# A minibinder against a Burkholderiaceae DUF4262 protein

The surface in question belonged to a DUF4262 domain-containing protein from Burkholderiaceae. It comprised a helix near the N terminus, an exposed strand, and the start of another helix beside them. None of this was assayed; every structure and every effect on binding was a model's prediction.

Target sequence: MSKSKNPLKSVLDQTERTVAIHGHAVIGIAADAKAKPPTPGFAYTVGLETTYGQPELIIFGLPYDVAHGVLNDIAARIKNDGFAPKDGDSDDQTLRGNRVFFRAVPASVIGKHLRIAHVLREDVSALQIIWPDPFGKFPWEDGADLRYAYAQPLLYETKH

The starting binder, 77 residues long: MRFRNFDELFRVIERAAEELFKNAKPLEYLRIPDGSLIVLFETDEGFVAFKYNAAENKVYYYKDGSWKEYKGELKAD

The predicted pose of the binder on its target:
């Protein structure tokens, strides 16, 4: 593909530059309320694995500015404090006032969701950050508010 | 002109994209630590990247092999 006529490449190039300069980048994906079914927005990191040897992170259902801040804070903890979350871990410092869970993202869905991270590193790994609704219920719990549960597809449940 | 938050800046870019391209739909965005923002749109004419350059306080879009300055007013609404 021609670099001069491919706007997708311009986003990819700036992402690589941001990773090289700052250690990681945060990509936002717009929600699509008009899709059938509607798709939630999400954000994910690029470069945590290359820079720090840690899985990338993906979080659904938050406004991009909020998700961007959360992911940058975790990246700083990885860099400065040796934070090293793994599948099944929980943490109460990631989203103030809430415990979150980290769950491994199946390799089969990484390319669909973490597109730029996968393009830049074919064998990239990722953890999904899962957070509770305002009443403390996680998406898998009975009584969870469906607005929040539907905003957070559980990628570890995805087959194929 | 400085923007107070991401939502305001994003609306400025979204309006610029809607002015120049039919059915502009945001797909991906990248905040750059210097305050710049890149947004990738899908449009009837294909993919188009828009960039707010924080140092210059200007909006550009990538078309025909180069970044072109958006000359319209930078408004959120």
């Amino acid at each position: 593909m021609s670099k001069s006529k491919n706007p997708l490449k311009s986003v990819l190039d700036q992402t690589e530059r941001t990773v090289a300069i700052h250690g990681h980048a945060v990509i936002g994906i717009a929600a699509d309320a008009k899709a059938k079914p509607p798709t939630p927005g999400f954000a994910y990191t690029v470069g945590l694995e290359t820079t720090y040897g840690q899985p990338e992170l993906i979080i659904f259902g938050l406004p991009y500015d909020v998700a961007h801040g959360v992911l940058n804070d975790i990246a700083a903890r990885i860099k400065n404090d040796g934070f090293a979350p793994k599948d099944g871990d929980s943490d109460d410092q990631t989203l103030r006032g809430n415990r979150v869970f980290f769950r491994a993202v199946p390799a089969s869905v990484i390319g669909k969701h973490l597109r730029i991270a996968h393009v830049l590193r074919e064998d990239v790994s990722a953890l999904q950050i899962i957070w509770p609704d305002p009443f403390g219920k996680f998406p898998w719990e009975d009584g969870a508010d469906l607005r929040y549960a539907y905003a957070q597809p559980l990628l570890y449940e995805t087959k194929h | 002109m400085r923007f107070r938050n991401f939502d305001e800046l994003f609306r400025v870019i979204e309006r610029a994209a809607e002015e120049l391209f039919k059915n502009a739909k945001p797909l991906e965005y990248l905040r750059i630590p210097d305050g710049s923002l890149i947004v990738l749109f899908e449009t009837d004419e294909g993919f188009v990247a828009f960039k707010y350059n924080a140092a210059e306080n200007k909006v550009y879009y990538y078309k025909d092999g180069s970044w072109k300055e958006y000359k319209g007013e930078l408004k959120a609404d």

The binder laid its first strand along target residues G28 to A30, while its sheet covered target P7 to Q14. Each variant carried substitutions in the binder and was compared with the current lead, initially the starting design.

## The paired strands

We began with L27->F and L30->A. Binder L27 made a backbone hydrogen bond with target A30, and L30 rested against target Q14, T15 and I27. Benchmarked against the current lead, this variant ranked far lower for predicted binding. The backbone bond survived, but alanine only grazed the target. Lost packing at position 30 was a plausible cause, though the phenylalanine may have contributed.

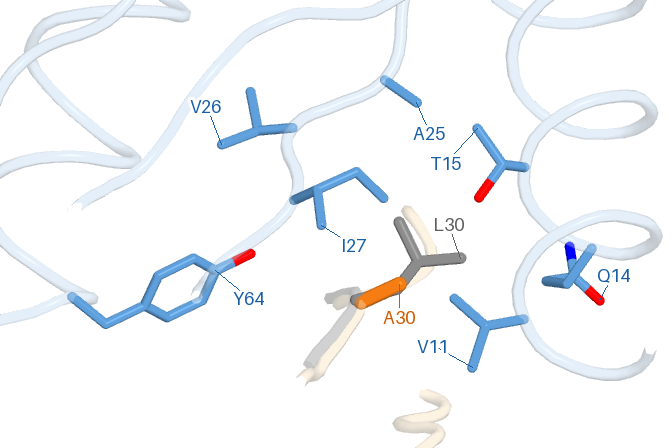
L30->A beside target Q14, T15 and I27, with the old side chain gray, the new one orange and target residues blue. The close-ups each come from a single predicted structure, whose polar contacts are dashed; only those that persist from model to model count as bonds in the text.

Next came E28->P and Y29->M. Binder E28 touched target I29 and formed a salt bridge with target R115; Y29 paired with the backbone of target G28 and packed against target G28, A30 and Y64. Predicted binding was greatly diminished. Methionine kept most of those contacts, while proline hardly reached the target. Lacking an amide hydrogen, proline probably suited this strand poorly.

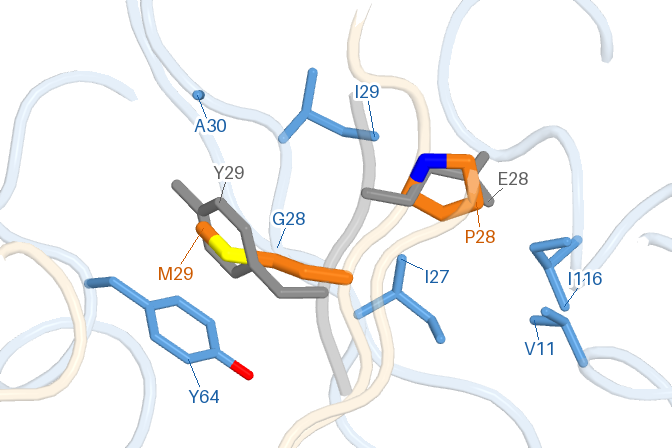
E28->P and Y29->M near target I27, G28, I29 and Y64.

L30->H and I32->H replaced aliphatic side chains that both touched target Q14. Relative to the current lead, the pair seemed to leave modelled complex formation about unchanged, and it was not kept. Binder H30 packed on target V11 and I27, and H32 hydrogen-bonded to target T18. This partly polar patch apparently had room for histidine.

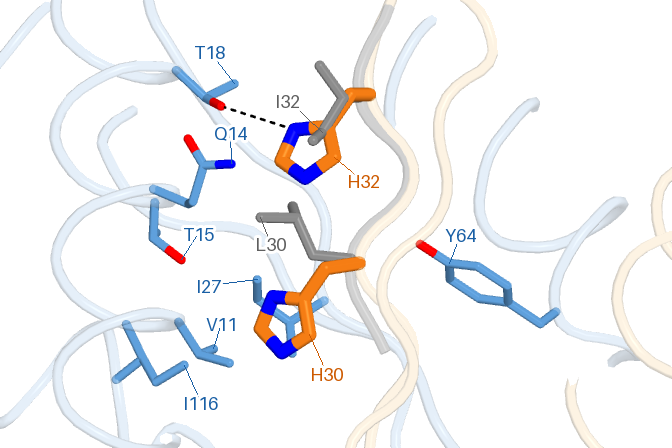
L30->H and I32->H among target V11, Q14, T18 and I27.

E28->S and Y29->I returned to the residues facing target I29 and R115, and target G28 and Y64, respectively. So here was the deal: this variant was predicted to bind far worse. Isoleucine preserved the backbone pairing, but serine made only glancing contact and no salt bridge. Serine may have been too small to cover the target strand.

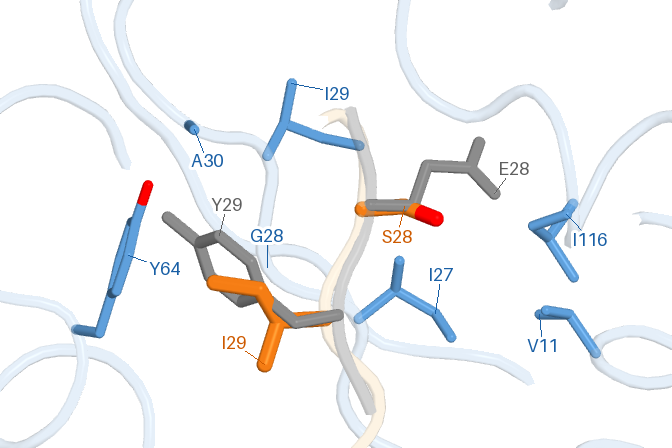
E28->S and Y29->I alongside target I27 to A30.

F6->W enlarged a binder helix residue lying on target Y64 and D65, and E28->Y replaced the partner of target R115. The prediction read strongly affinity-reducing. The binder could not be placed reliably, so there were no new contacts to interpret. Either larger ring might have crowded the interface.

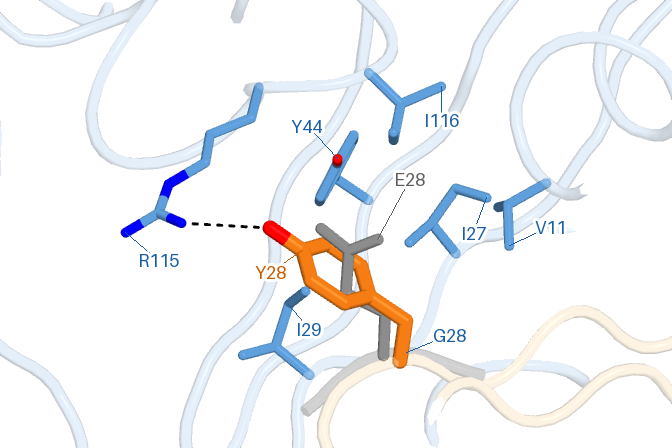
E28->Y with target I27, I29, Y44 and R115.

## The target's N terminus

R15->N changed a binder helix residue with no steady target contact. With it came Y62->L, at a tyrosine that hydrogen-bonded to the backbone of target S4 and lay against target K5, N6 and P7. This variant ranked higher for predicted binding and became the current lead. Leucine retained only the packing on target N6 and P7, and asparagine stayed clear of the target. A compact hydrophobe may have suited the proline, but the contacts did not explain the gain or say which substitution supplied it.

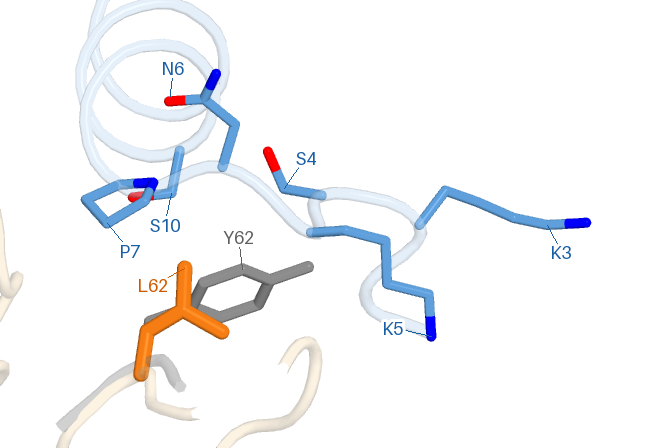
Y62->L next to target S4, K5, N6 and P7.

## The strand and its flanking helices

Then we had F6->R, removing the ring on target Y64 and D65, and E28->D, shortening the acid paired with target R115. Modelled binding was sharply diminished. Aspartate kept the salt bridge, yet arginine scarcely touched target D65, and binder L27 lost its backbone bond to target A30. The salt bridge evidently could not secure the fit alone.

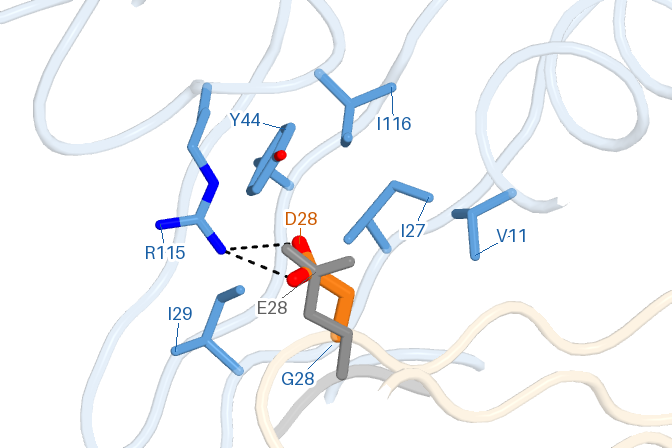
E28->D near target I27, I29 and R115.

Y29->L replaced the ring against target G28, A30 and Y64, while I32->Y enlarged a neighbor of target Q14. Together they seemed to leave predicted complex formation much as it was, and the lead stayed. Leucine packed on target G28 and I29, and tyrosine hydrogen-bonded to target Q14. Binder L27 lost its backbone bond, so gains and losses may have balanced.

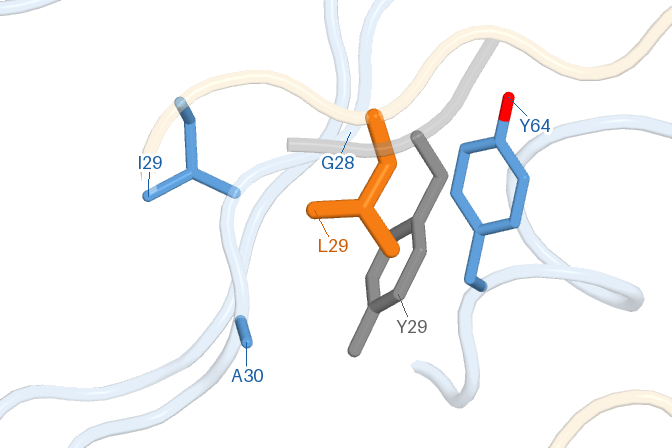
Y29->L with target G28, I29, A30 and Y64.

E28->I and Y29->M again changed the acid that reached target R115 and the ring that reached target Y64. Here the variant was predicted to bind better, and it took over as the current lead. Isoleucine packed on target I29 with no salt bridge. Methionine kept the tyrosine's contacts and added a backbone hydrogen bond to target Y64.

The same methionine had fared badly beside proline, so the residue at position 28 mattered. Isoleucine is hydrophobic and favors strands, which probably suited a place next to target I29. Methionine's own share remained unknown.

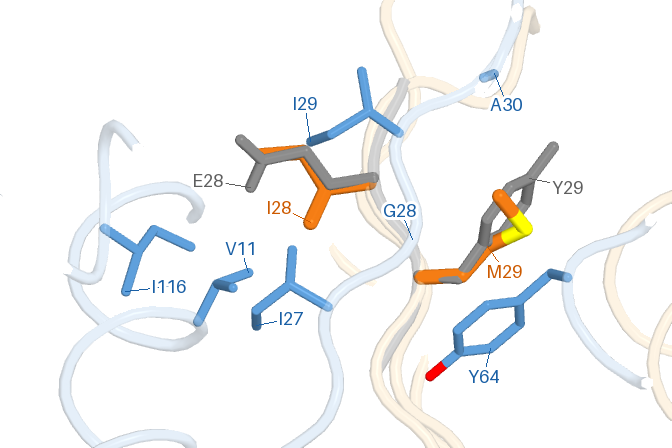
E28->I and Y29->M against target G28, I29, A30 and Y64.

I28->T altered that contact with target I29. Its companion, R31->Q, removed an arginine that formed a salt bridge with target D65 and both packed against and hydrogen-bonded to target Y64 and H68. The computed verdict was strongly affinity-reducing. Threonine only brushed the target strand; glutamine held target H68 and paired with the backbone of target V26, but let go of target Y64 and D65. Threonine is branched like isoleucine, so its smaller, more polar side chain may have been the trouble, though glutamine could share the blame.

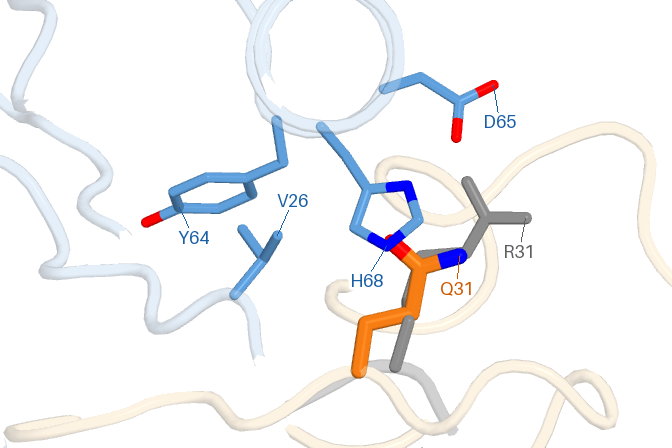
R31->Q near target V26, Y64, D65 and H68.

## The sheet over the target's first helix

N5->T changed a binder loop residue without steady contact, and A49->L enlarged one touching target P7. Set against the current lead, the variant ranked about equally for predicted binding and was left aside. Leucine extended to target S10 and V11, while binder M29 and R31 lost hydrogen bonds to target Y64 and H68, respectively. Those losses perhaps offset the extra packing.

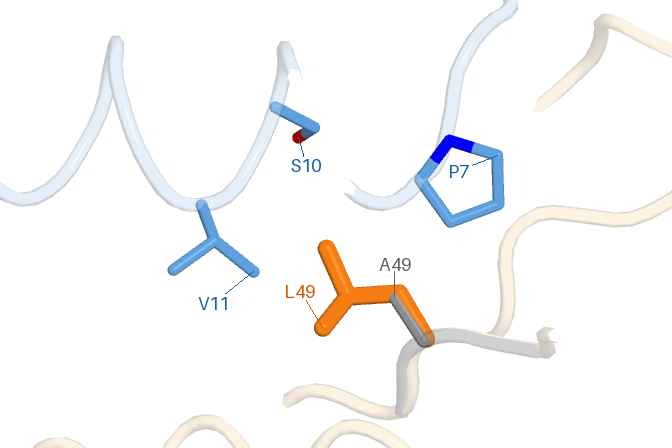
A49->L facing target P7, S10 and V11.

## Around target Y64 and the strand's end

F6->H changed the ring on target Y64 and D65, and L27->F the residue backbone-bonded to target A30. Predicted binding was diminished. The backbone bond held, but histidine made only faint contact with target D65. Lost hydrophobic cover on target Y64 was a reasonable explanation, although L27->F had now appeared in two poorer variants and could not be cleared.

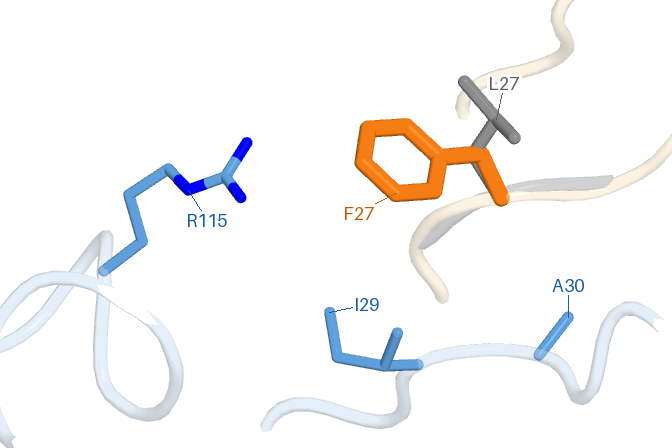
L27->F beside target I29, A30 and R115.

N5->T, at the loop position lacking contacts, was next paired with R31->F, at the arginine spanning target Y64, D65 and H68. Modelled complex formation seemed about unaffected, and the lead was unchanged. Threonine touched target D65. Phenylalanine paired with the backbone of target V26 and spread across target V26 to G28, Y64 and H68. Broad aromatic packing apparently could stand in for the arginine's polar bonds.

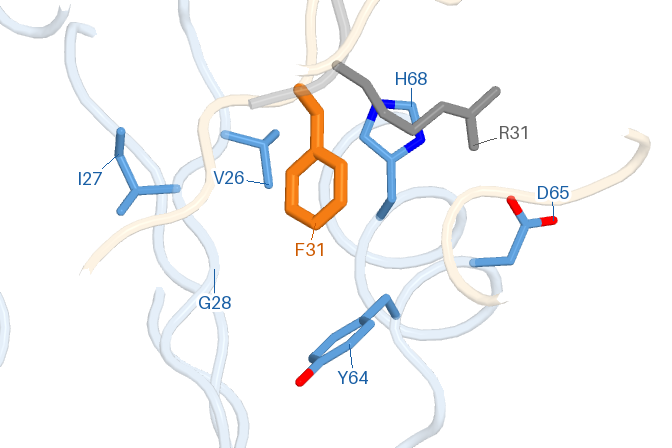
R31->F among target V26, I27, G28, Y64 and H68.

L27->K and I38->Q put polar residues where the binder met target A30 and Q14, respectively. The upshot was that the variant was expected to bind about as well, so it was not adopted. Lysine kept the backbone bond and added a salt bridge to target D32, while glutamine hydrogen-bonded to target S10. Such bonds must compete with water, which may be why they brought no net gain.

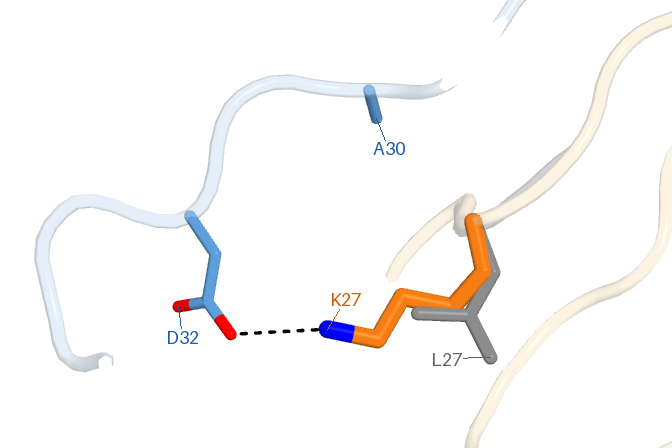
L27->K with target A30 and D32.

## From target P7 along the helix and strand

F47->M replaced a ring on target P7, and G65->S changed a binder loop residue that grazed target K5. The pair came out as affinity-neutral in the prediction and was not retained. Methionine still packed on target P7, and serine remained peripheral. That contact did not seem to need an aromatic ring.

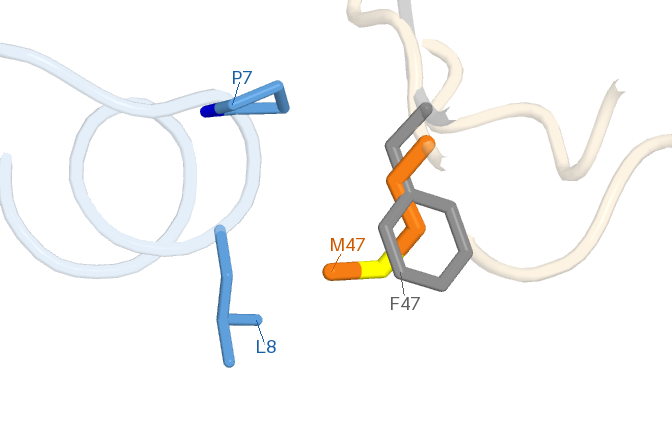
F47->M next to target P7 and L8.

K25->R changed a residue by now only just touching target D32, and L30->R one packed on target Q14 and I27. Against the current lead, this variant ranked far lower for predicted binding, with no dependable placement of the binder. Burying a long, charged side chain at position 30 was the likelier problem, but no contacts were available to confirm it.

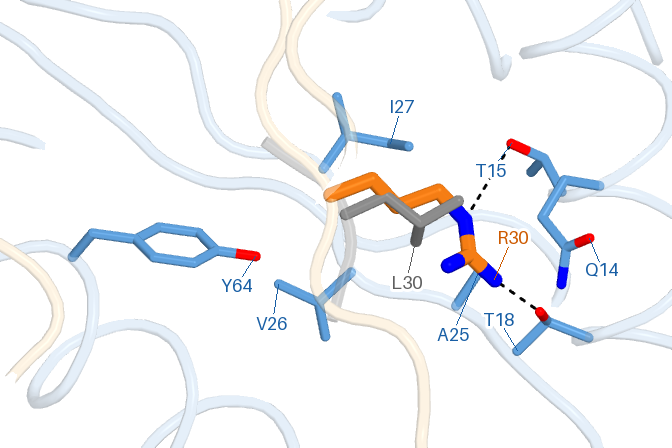
L30->R near target Q14, T15, T18 and I27.

M29->L changed the residue against target G28, A30 and Y64, and F47->I the ring on target P7. Predicted binding was essentially unaffected, and the lead stood. Leucine kept the pairing with target G28 and the packing on target Y64, though not the hydrogen bond to it, and isoleucine still met target P7. Both positions seemed to accept another hydrophobe.

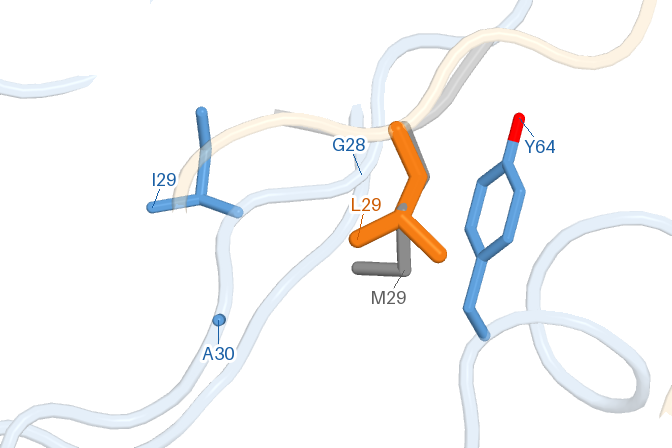
M29->L against target G28, I29, A30 and Y64.

## The resulting complex

The best design overall carried R15->N, E28->I, Y29->M and Y62->L. It ranked far above the start for predicted binding, and its interface was modelled with confidence.

Final sequence: MRFRNFDELFRVIENAAEELFKNAKPLIMLRIPDGSLIVLFETDEGFVAFKYNAAENKVYYLKDGSWKEYKGELKAD

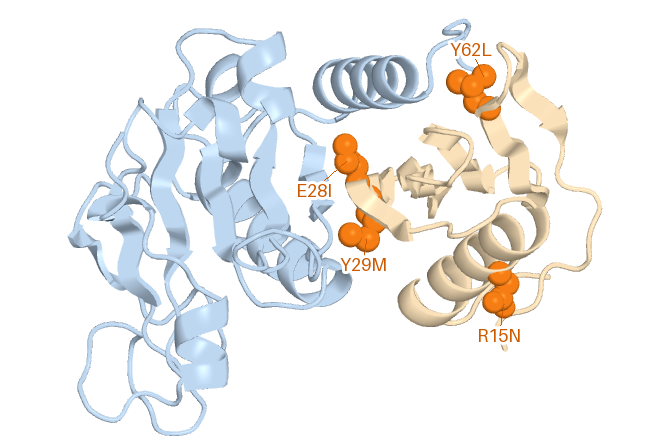
The whole final complex, with the target pale blue, the binder pale orange and side chains differing from the start as orange spheres.

## What this target wanted

The predictions favored a binder strand paired with target G28 and A30, carrying isoleucine at position 28 against target I29 and methionine or leucine at 29 against target Y64. They favored leucine or histidine at binder position 30, arginine or phenylalanine at 31, and keeping binder F6 on target Y64 and D65. Over target P7, the best design had leucine at 62, and phenylalanine, methionine or isoleucine all served at 47.

Extra polar bonds from binder positions 27, 32 and 38 brought no predicted gain. The poorer variants carried proline, serine, threonine, aspartate or tyrosine at 28, alanine or arginine at 30, glutamine at 31, phenylalanine at 27, or tryptophan, arginine or histidine at 6. Because substitutions always came in pairs, these were choices the predictions advised caution with, and none was convicted on its own.